# Redesigning a nanobody against antitoxin YezG

The nanobody covered a face of Jeotgalicoccus antitoxin YezG built from strands and their adjoining loops, where acidic side chains lay beside exposed hydrophobic ones. Nothing was measured in a lab: every structure and outcome was computed.

Target sequence: MGLFDFLKPEEDNNEADDKTQESYSELSTGLDDFPNPSWGQVESAVRDVIEAEDSFATLGFYNRNLEVDSLQCIKFENGYTIEALPARKSEEFGKIYHLDGLSYEETIKYFEEFYETQEISGYKNFSEDSL

Starting nanobody: QVQLQESGGGLVQPGGSLRLSCAASGFTFSGYDMYWVRQAPEKGLEWVSTIKRFGGRKYYKDSVKGRFTVSRDNAKNTLYLQMNSLKPEDAAQYYCARRNHSRGGFFYRGQGTQVTVSS

Co-folded model of the target and the binder:
Amino acid sequence: MGLFDFLKPEEDNNEADDKTQESYSELSTGLDDFPNPSWGQVESAVRDVIEAEDSFATLGFYNRNLEVDSLQCIKFENGYTIEALPARKSEEFGKIYHLDGLSYEETIKYFEEFYETQEISGYKNFSEDSL
Amino acid sequence: QVQLQESGGGLVQPGGSLRLSCAASGFTFSGYDMYWVRQAPEKGLEWVSTIKRFGGRKYYKDSVKGRFTVSRDNAKNTLYLQMNSLKPEDAAQYYCARRNHSRGGFFYRGQGTQVTVSS
């Protein structure tokens, strides 16, 4: 434990331990987490994904009683993969609905839909894997 | 290669306590959100708890709040779940898990450890 550990936590951790009713959104990348992200932040994160370990963008809307609460993208040589992830409280938790080989334009359309509506059209027709 | 190994399960009476551990290797443990999930026989997988990689924020399934505590020790590459006031409905195979961001979102998980609650 270093002297600098007390300089890191600027955010209120008390909220995370016991807050069950507060909805929130989050953008996670390989480098950082961004609470309540703007569309510009989401768009930039998706654009910046490269084919590398730990390069990804995950947009989530949590504690909103959604069937799917997060959308992730990763990049492979043949294009983007998006993943629609069933919510933590869903009976489908642990499933991964994914669509592979997407262009950037196709990928960003899904992220824009999810950002604006919290829906991912047609996700049940995607390829399905499980945890 | 990513490895996760759960331990600490066992048989306890209702109201008892157990502490689960998950030893992680093959990746930079401190850089990943970690999850506890469980599965009872012939049931689907159920999320139990999350602990974030940054800031240490913790999230719990409603039915375990106040009874379970997730924690991590990044220096030891170990994830923990302290389970108090155990109930019969908590009986399950417990797994720790990490997201697989390099293969399209599959999770890595261990073999699990069994928690049995019986009078």

Numbering is sequential along each chain, not by an antibody scheme. At the start, the binder's CDR2 loop paired with target E26 and D33, its framework rested against target F93, and its CDR3 loop reached target F56, I96 and L131. Each step altered the working design, the best one so far.

Step 1. Consider K52H with K58H, which greatly worsened predicted binding. Binder K52 had formed salt bridges with target E26 and D33, while K58 only grazed target A16 and D17. The variant could not be placed reliably on the target. Shorter, mostly neutral histidine probably could not replace those bridges, though neither substitution was tested alone.

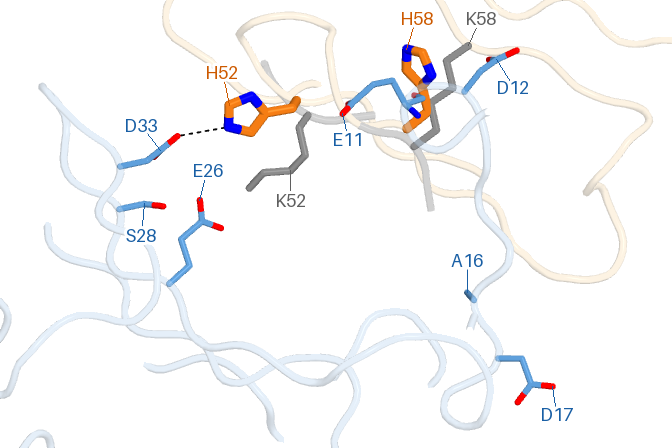
K52H and K58H, with old side chains gray and new ones orange, near target A16, D17, E26 and D33 in blue. These views use one predicted model apiece and draw its polar contacts as dashes; the text counts only contacts that most of the models share.

Step 2. Prediction placed H101Y with F107W above the working design, and both were kept. Binder position 101 stayed against target F56 and exchanged a hydrogen bond to target Q72 for packing. The larger tryptophan retained target L131 and added I96, plausibly covering more hydrophobic surface. Binder R99 also gained a salt bridge to target E83.

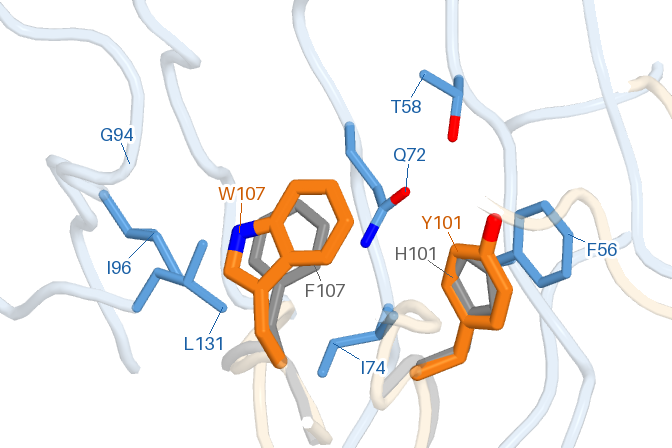
H101Y and F107W with target F56, Q72, I96 and L131.

Step 3. For the R53Y variant, predicted binding strength shrank sharply. Arginine had formed a salt bridge with target D33 and hydrogen bonds to the target backbone at T29 and D32. Tyrosine only brushed this stretch, the binder shifted, and its F54 and Y59 lost their packing. The site appeared to need arginine's charge and multiple hydrogen-bond donors.

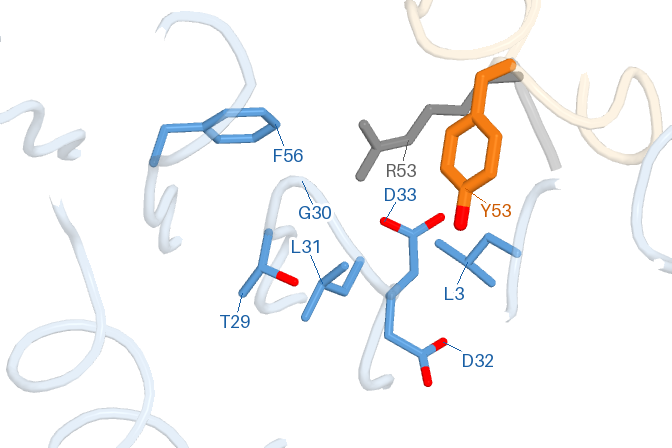
R53Y beside target T29, L31, D32 and D33.

Step 4. The pair R53N and Y101N made modelled binding much worse. Binder N53 hydrogen-bonded to the backbone of target G30 but lacked the salt bridge, whereas N101 still met target F56 and Q72. Together with step 3, this pointed to the lost arginine as the likelier cause.

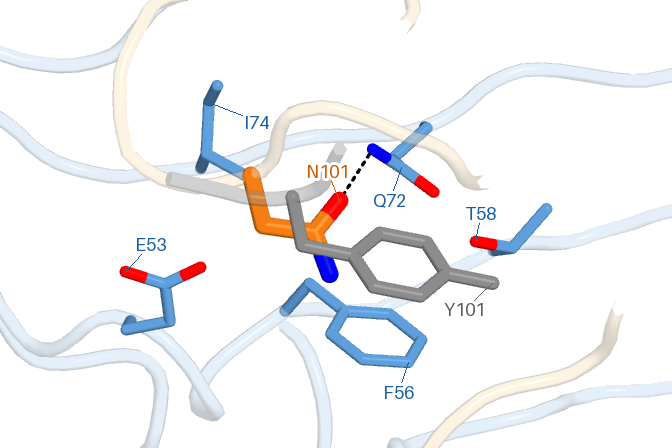
Y101N near target F56, Q72 and I74.

Step 5. Computation put Y59R with F106L far below the working design. Binder R59 still lay against target Y24 and added a hydrogen bond to it, while L106 gave up packing on target D129 and merely skimmed I96. The binder shifted, and the two effects could not be separated.

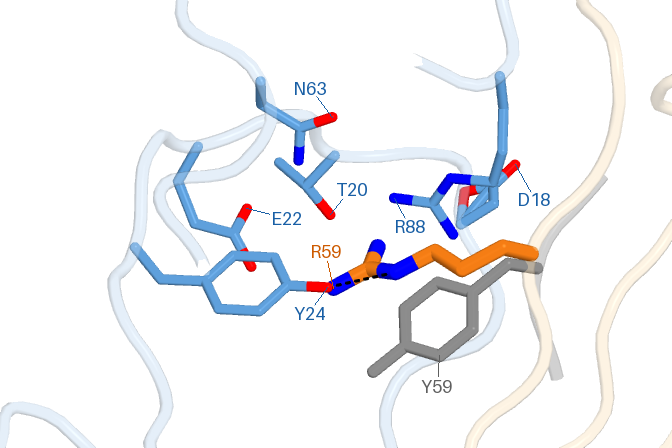
Y59R near target E22, Y24 and R88.

Step 6. For the variant with N100S and G104P, predicted binding strength grew, and both were carried forward. Binder position 100 went from no stable contact to a faint one with target Q72. Where glycine had hardly met the target, proline nestled against target F76, T81 and H98. Its ring may have added packing and stiffened the loop, although serine could also have contributed.

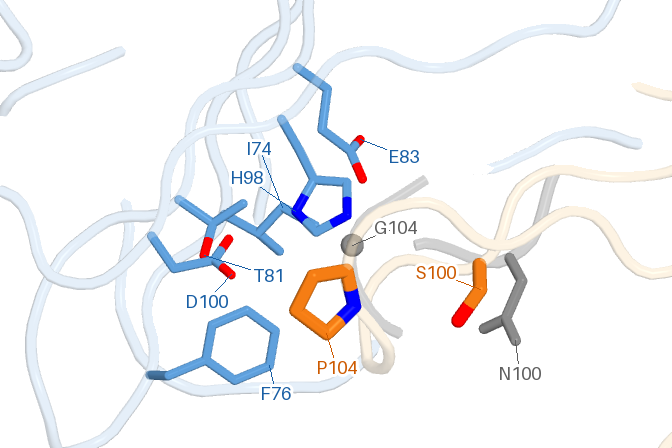
N100S and G104P with target F76, T81 and H98.

Step 7. The reversion Y101H left predicted binding about the same, and tyrosine stayed. Histidine kept target F56 but lost Q72 and I74, while hydrogen bonds elsewhere were rearranged. Either ring seemed adequate, hinting that tryptophan had mattered more in step 2.

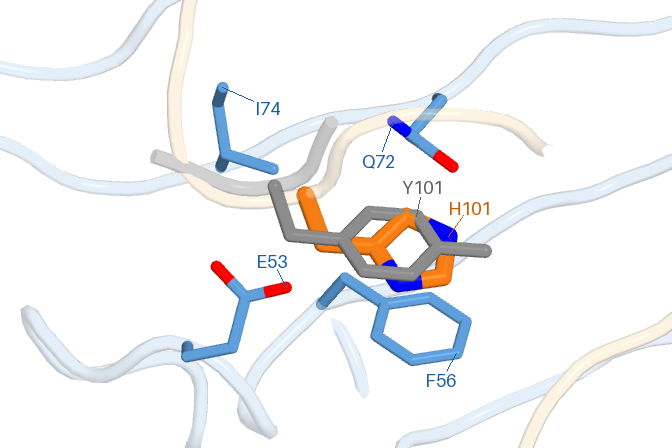
Y101H beside target E53, F56, Q72 and I74.

Step 8. Modelling ranked R99L above the working design, and it was adopted. The salt bridge to target E83 disappeared, and leucine made only light contact with target Q72, L85 and I96, while binder W107 gained packing on target G94. A smaller, nonpolar residue may have suited these hydrophobic neighbors, since a salt bridge does not always repay the cost of stripping water from its charges.

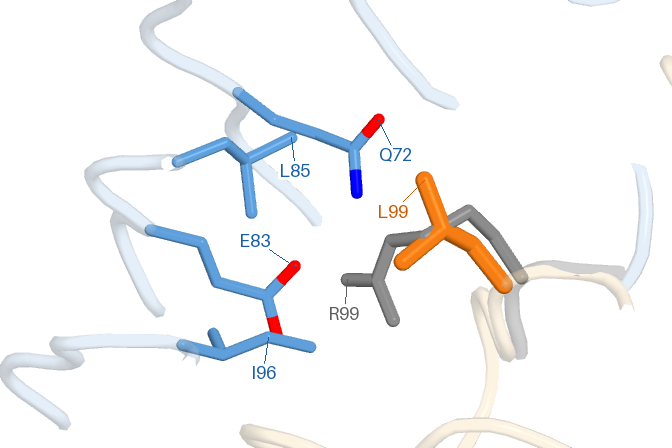
R99L among target Q72, E83, L85 and I96.

Step 9. With D33E in the binder's CDR1, expected binding strength persisted, and the substitution was not kept. Neither acid held a stable contact with the target, which probably explained why the extra length mattered little.

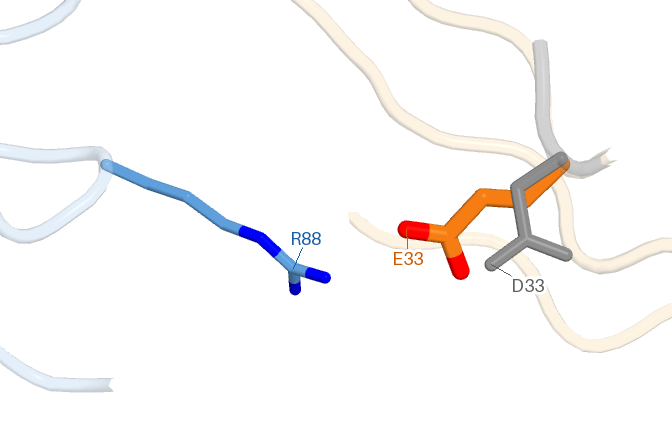
Binder D33E near target R88.

Step 10. Consider K58R with W107V, which severely weakened predicted binding. Binder position 58 was marginal before and after. Tryptophan had covered target F93, G94, I96 and L131 and hydrogen-bonded to the G94 backbone, whereas valine reached only L131. The binder shifted and its K52 lost the bridge to target E26. The missing ring was the likelier cause.

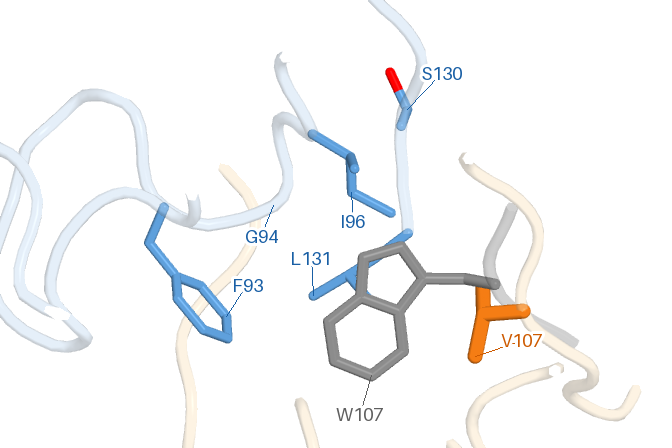
W107V with target F93, G94, I96 and L131.

Step 11. Prediction placed W107F alone far below the working design. No reliable binding arrangement emerged, so new contacts could not be read. Phenylalanine is smaller and lacks the ring NH that can bond to target G94, suggesting that aromatic character was not enough in this design, even though the starting nanobody had carried it.

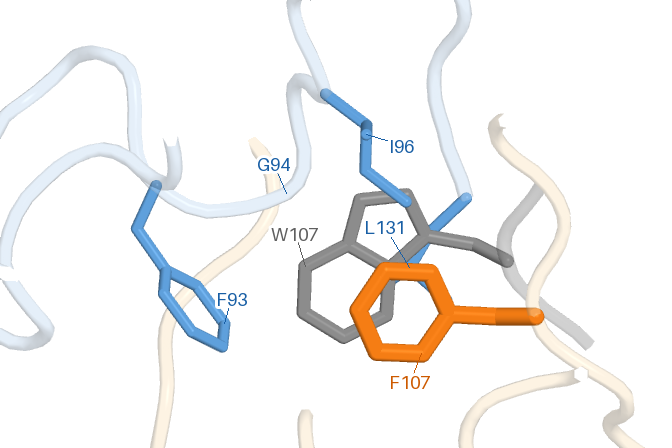
W107F with target F93, G94, I96 and L131.

Step 12. For P104G with W107F, computed binding strength fell steeply. Glycine lost proline's packing on target F76 and H98, phenylalanine met only target L85 and L131, and the binder moved. Because W107F was so costly alone, this revealed little about proline's own value.

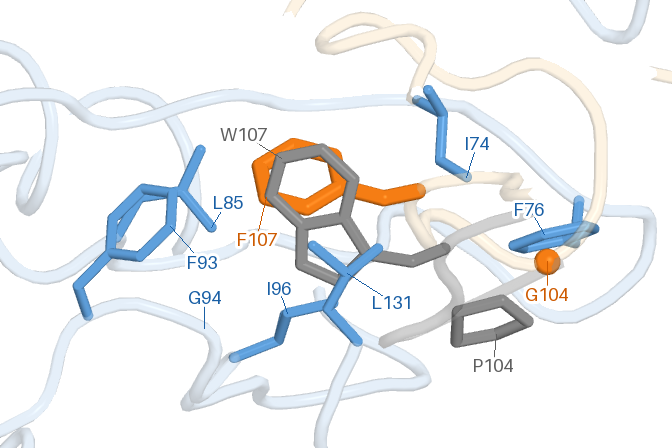
P104G and W107F with target F76, L85, G94 and L131.

Step 13. Together, A97F and F106R greatly worsened modelled binding. Both binder positions made only slight contact before and after, 97 with target L131 and 106 around target E83 and I96. However, the binder shifted, and its W107 lost target F93 and the hydrogen bond to G94. Added bulk or charge may have disturbed the tryptophan indirectly.

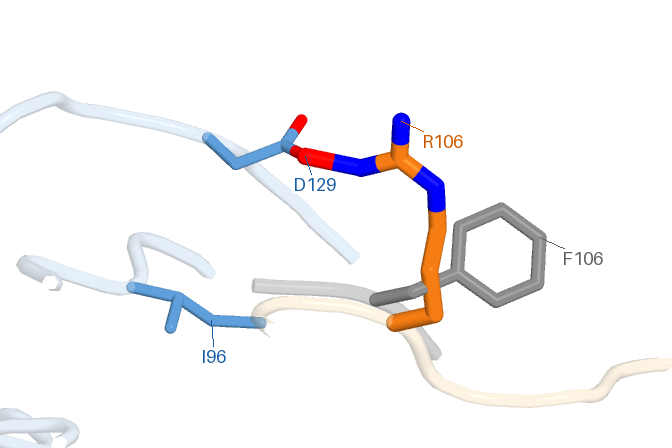
F106R near target I96 and D129.

Step 14. Computation ranked S102Y with R103L far below the working design. Binder position 102 remained loosely beside target F76, and 103 lost its faint contacts with target I74, F76 and E83. Elsewhere, binder K52 lost a hydrogen bond to target S28, and W107 its packing on target G94. These modest changes did not fully explain so large a drop.

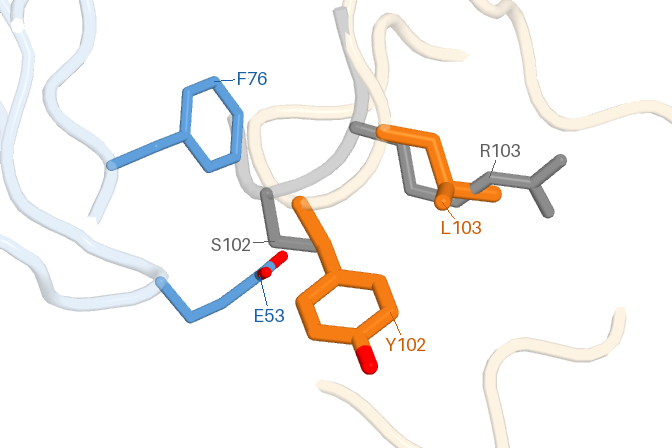
S102Y and R103L near target E53 and F76.

Step 15. For R57H with Y101L, predicted binding strength shrank. Binder R57 had formed a salt bridge with target D12, while histidine made no lasting contact. Leucine retained target F56 and I74 but lost Q72. The missing charge, the missing ring or both could have been responsible.

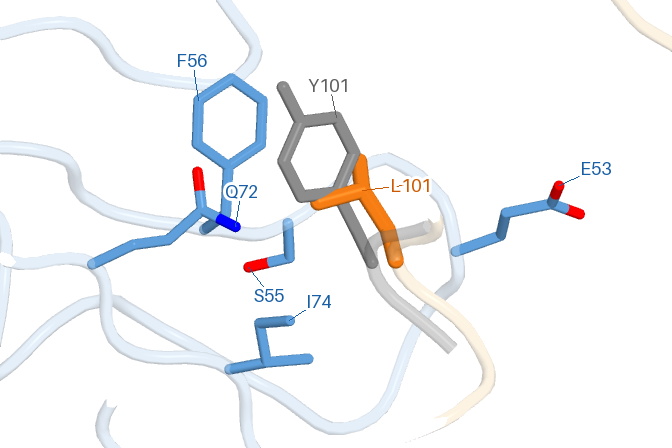
Y101L beside target F56, Q72 and I74.

The best design overall came from step 8 and carried R99L, N100S, H101Y, G104P and F107W, all in CDR3. It was predicted to bind far better than the start, with a confidently modelled interface.

Final nanobody: QVQLQESGGGLVQPGGSLRLSCAASGFTFSGYDMYWVRQAPEKGLEWVSTIKRFGGRKYYKDSVKGRFTVSRDNAKNTLYLQMNSLKPEDAAQYYCARLSYSRPGFWYRGQGTQVTVSS

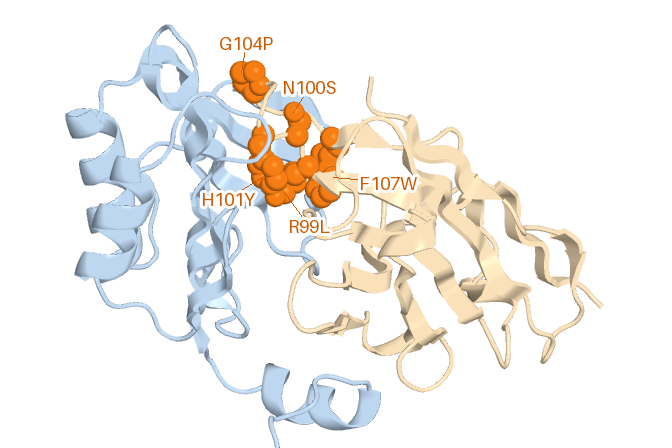
The final complex, with the target pale blue, the binder pale orange and the substituted side chains as orange spheres.

The predictions favored tryptophan at binder position 107, spanning target F93, I96 and L131 and bonding to the G94 backbone. They also favored positive CDR2 side chains facing the target's acids: most clearly R53 against target D33, and probably K52 against target E26 and D33 and R57 against target D12. Binder V37, L45, W47 and F54 supplied hydrophobic packing but were never varied.

Elsewhere in CDR3, the predictions preferred leucine to arginine at 99, accepted tyrosine or histidine at 101 against target F56, and favored S100 and P104 as a pair, with proline against target F76 and H98. They argued against shrinking W107, neutralizing the CDR2 salt bridges, or assuming that CDR3 positions with little direct contact were free to change.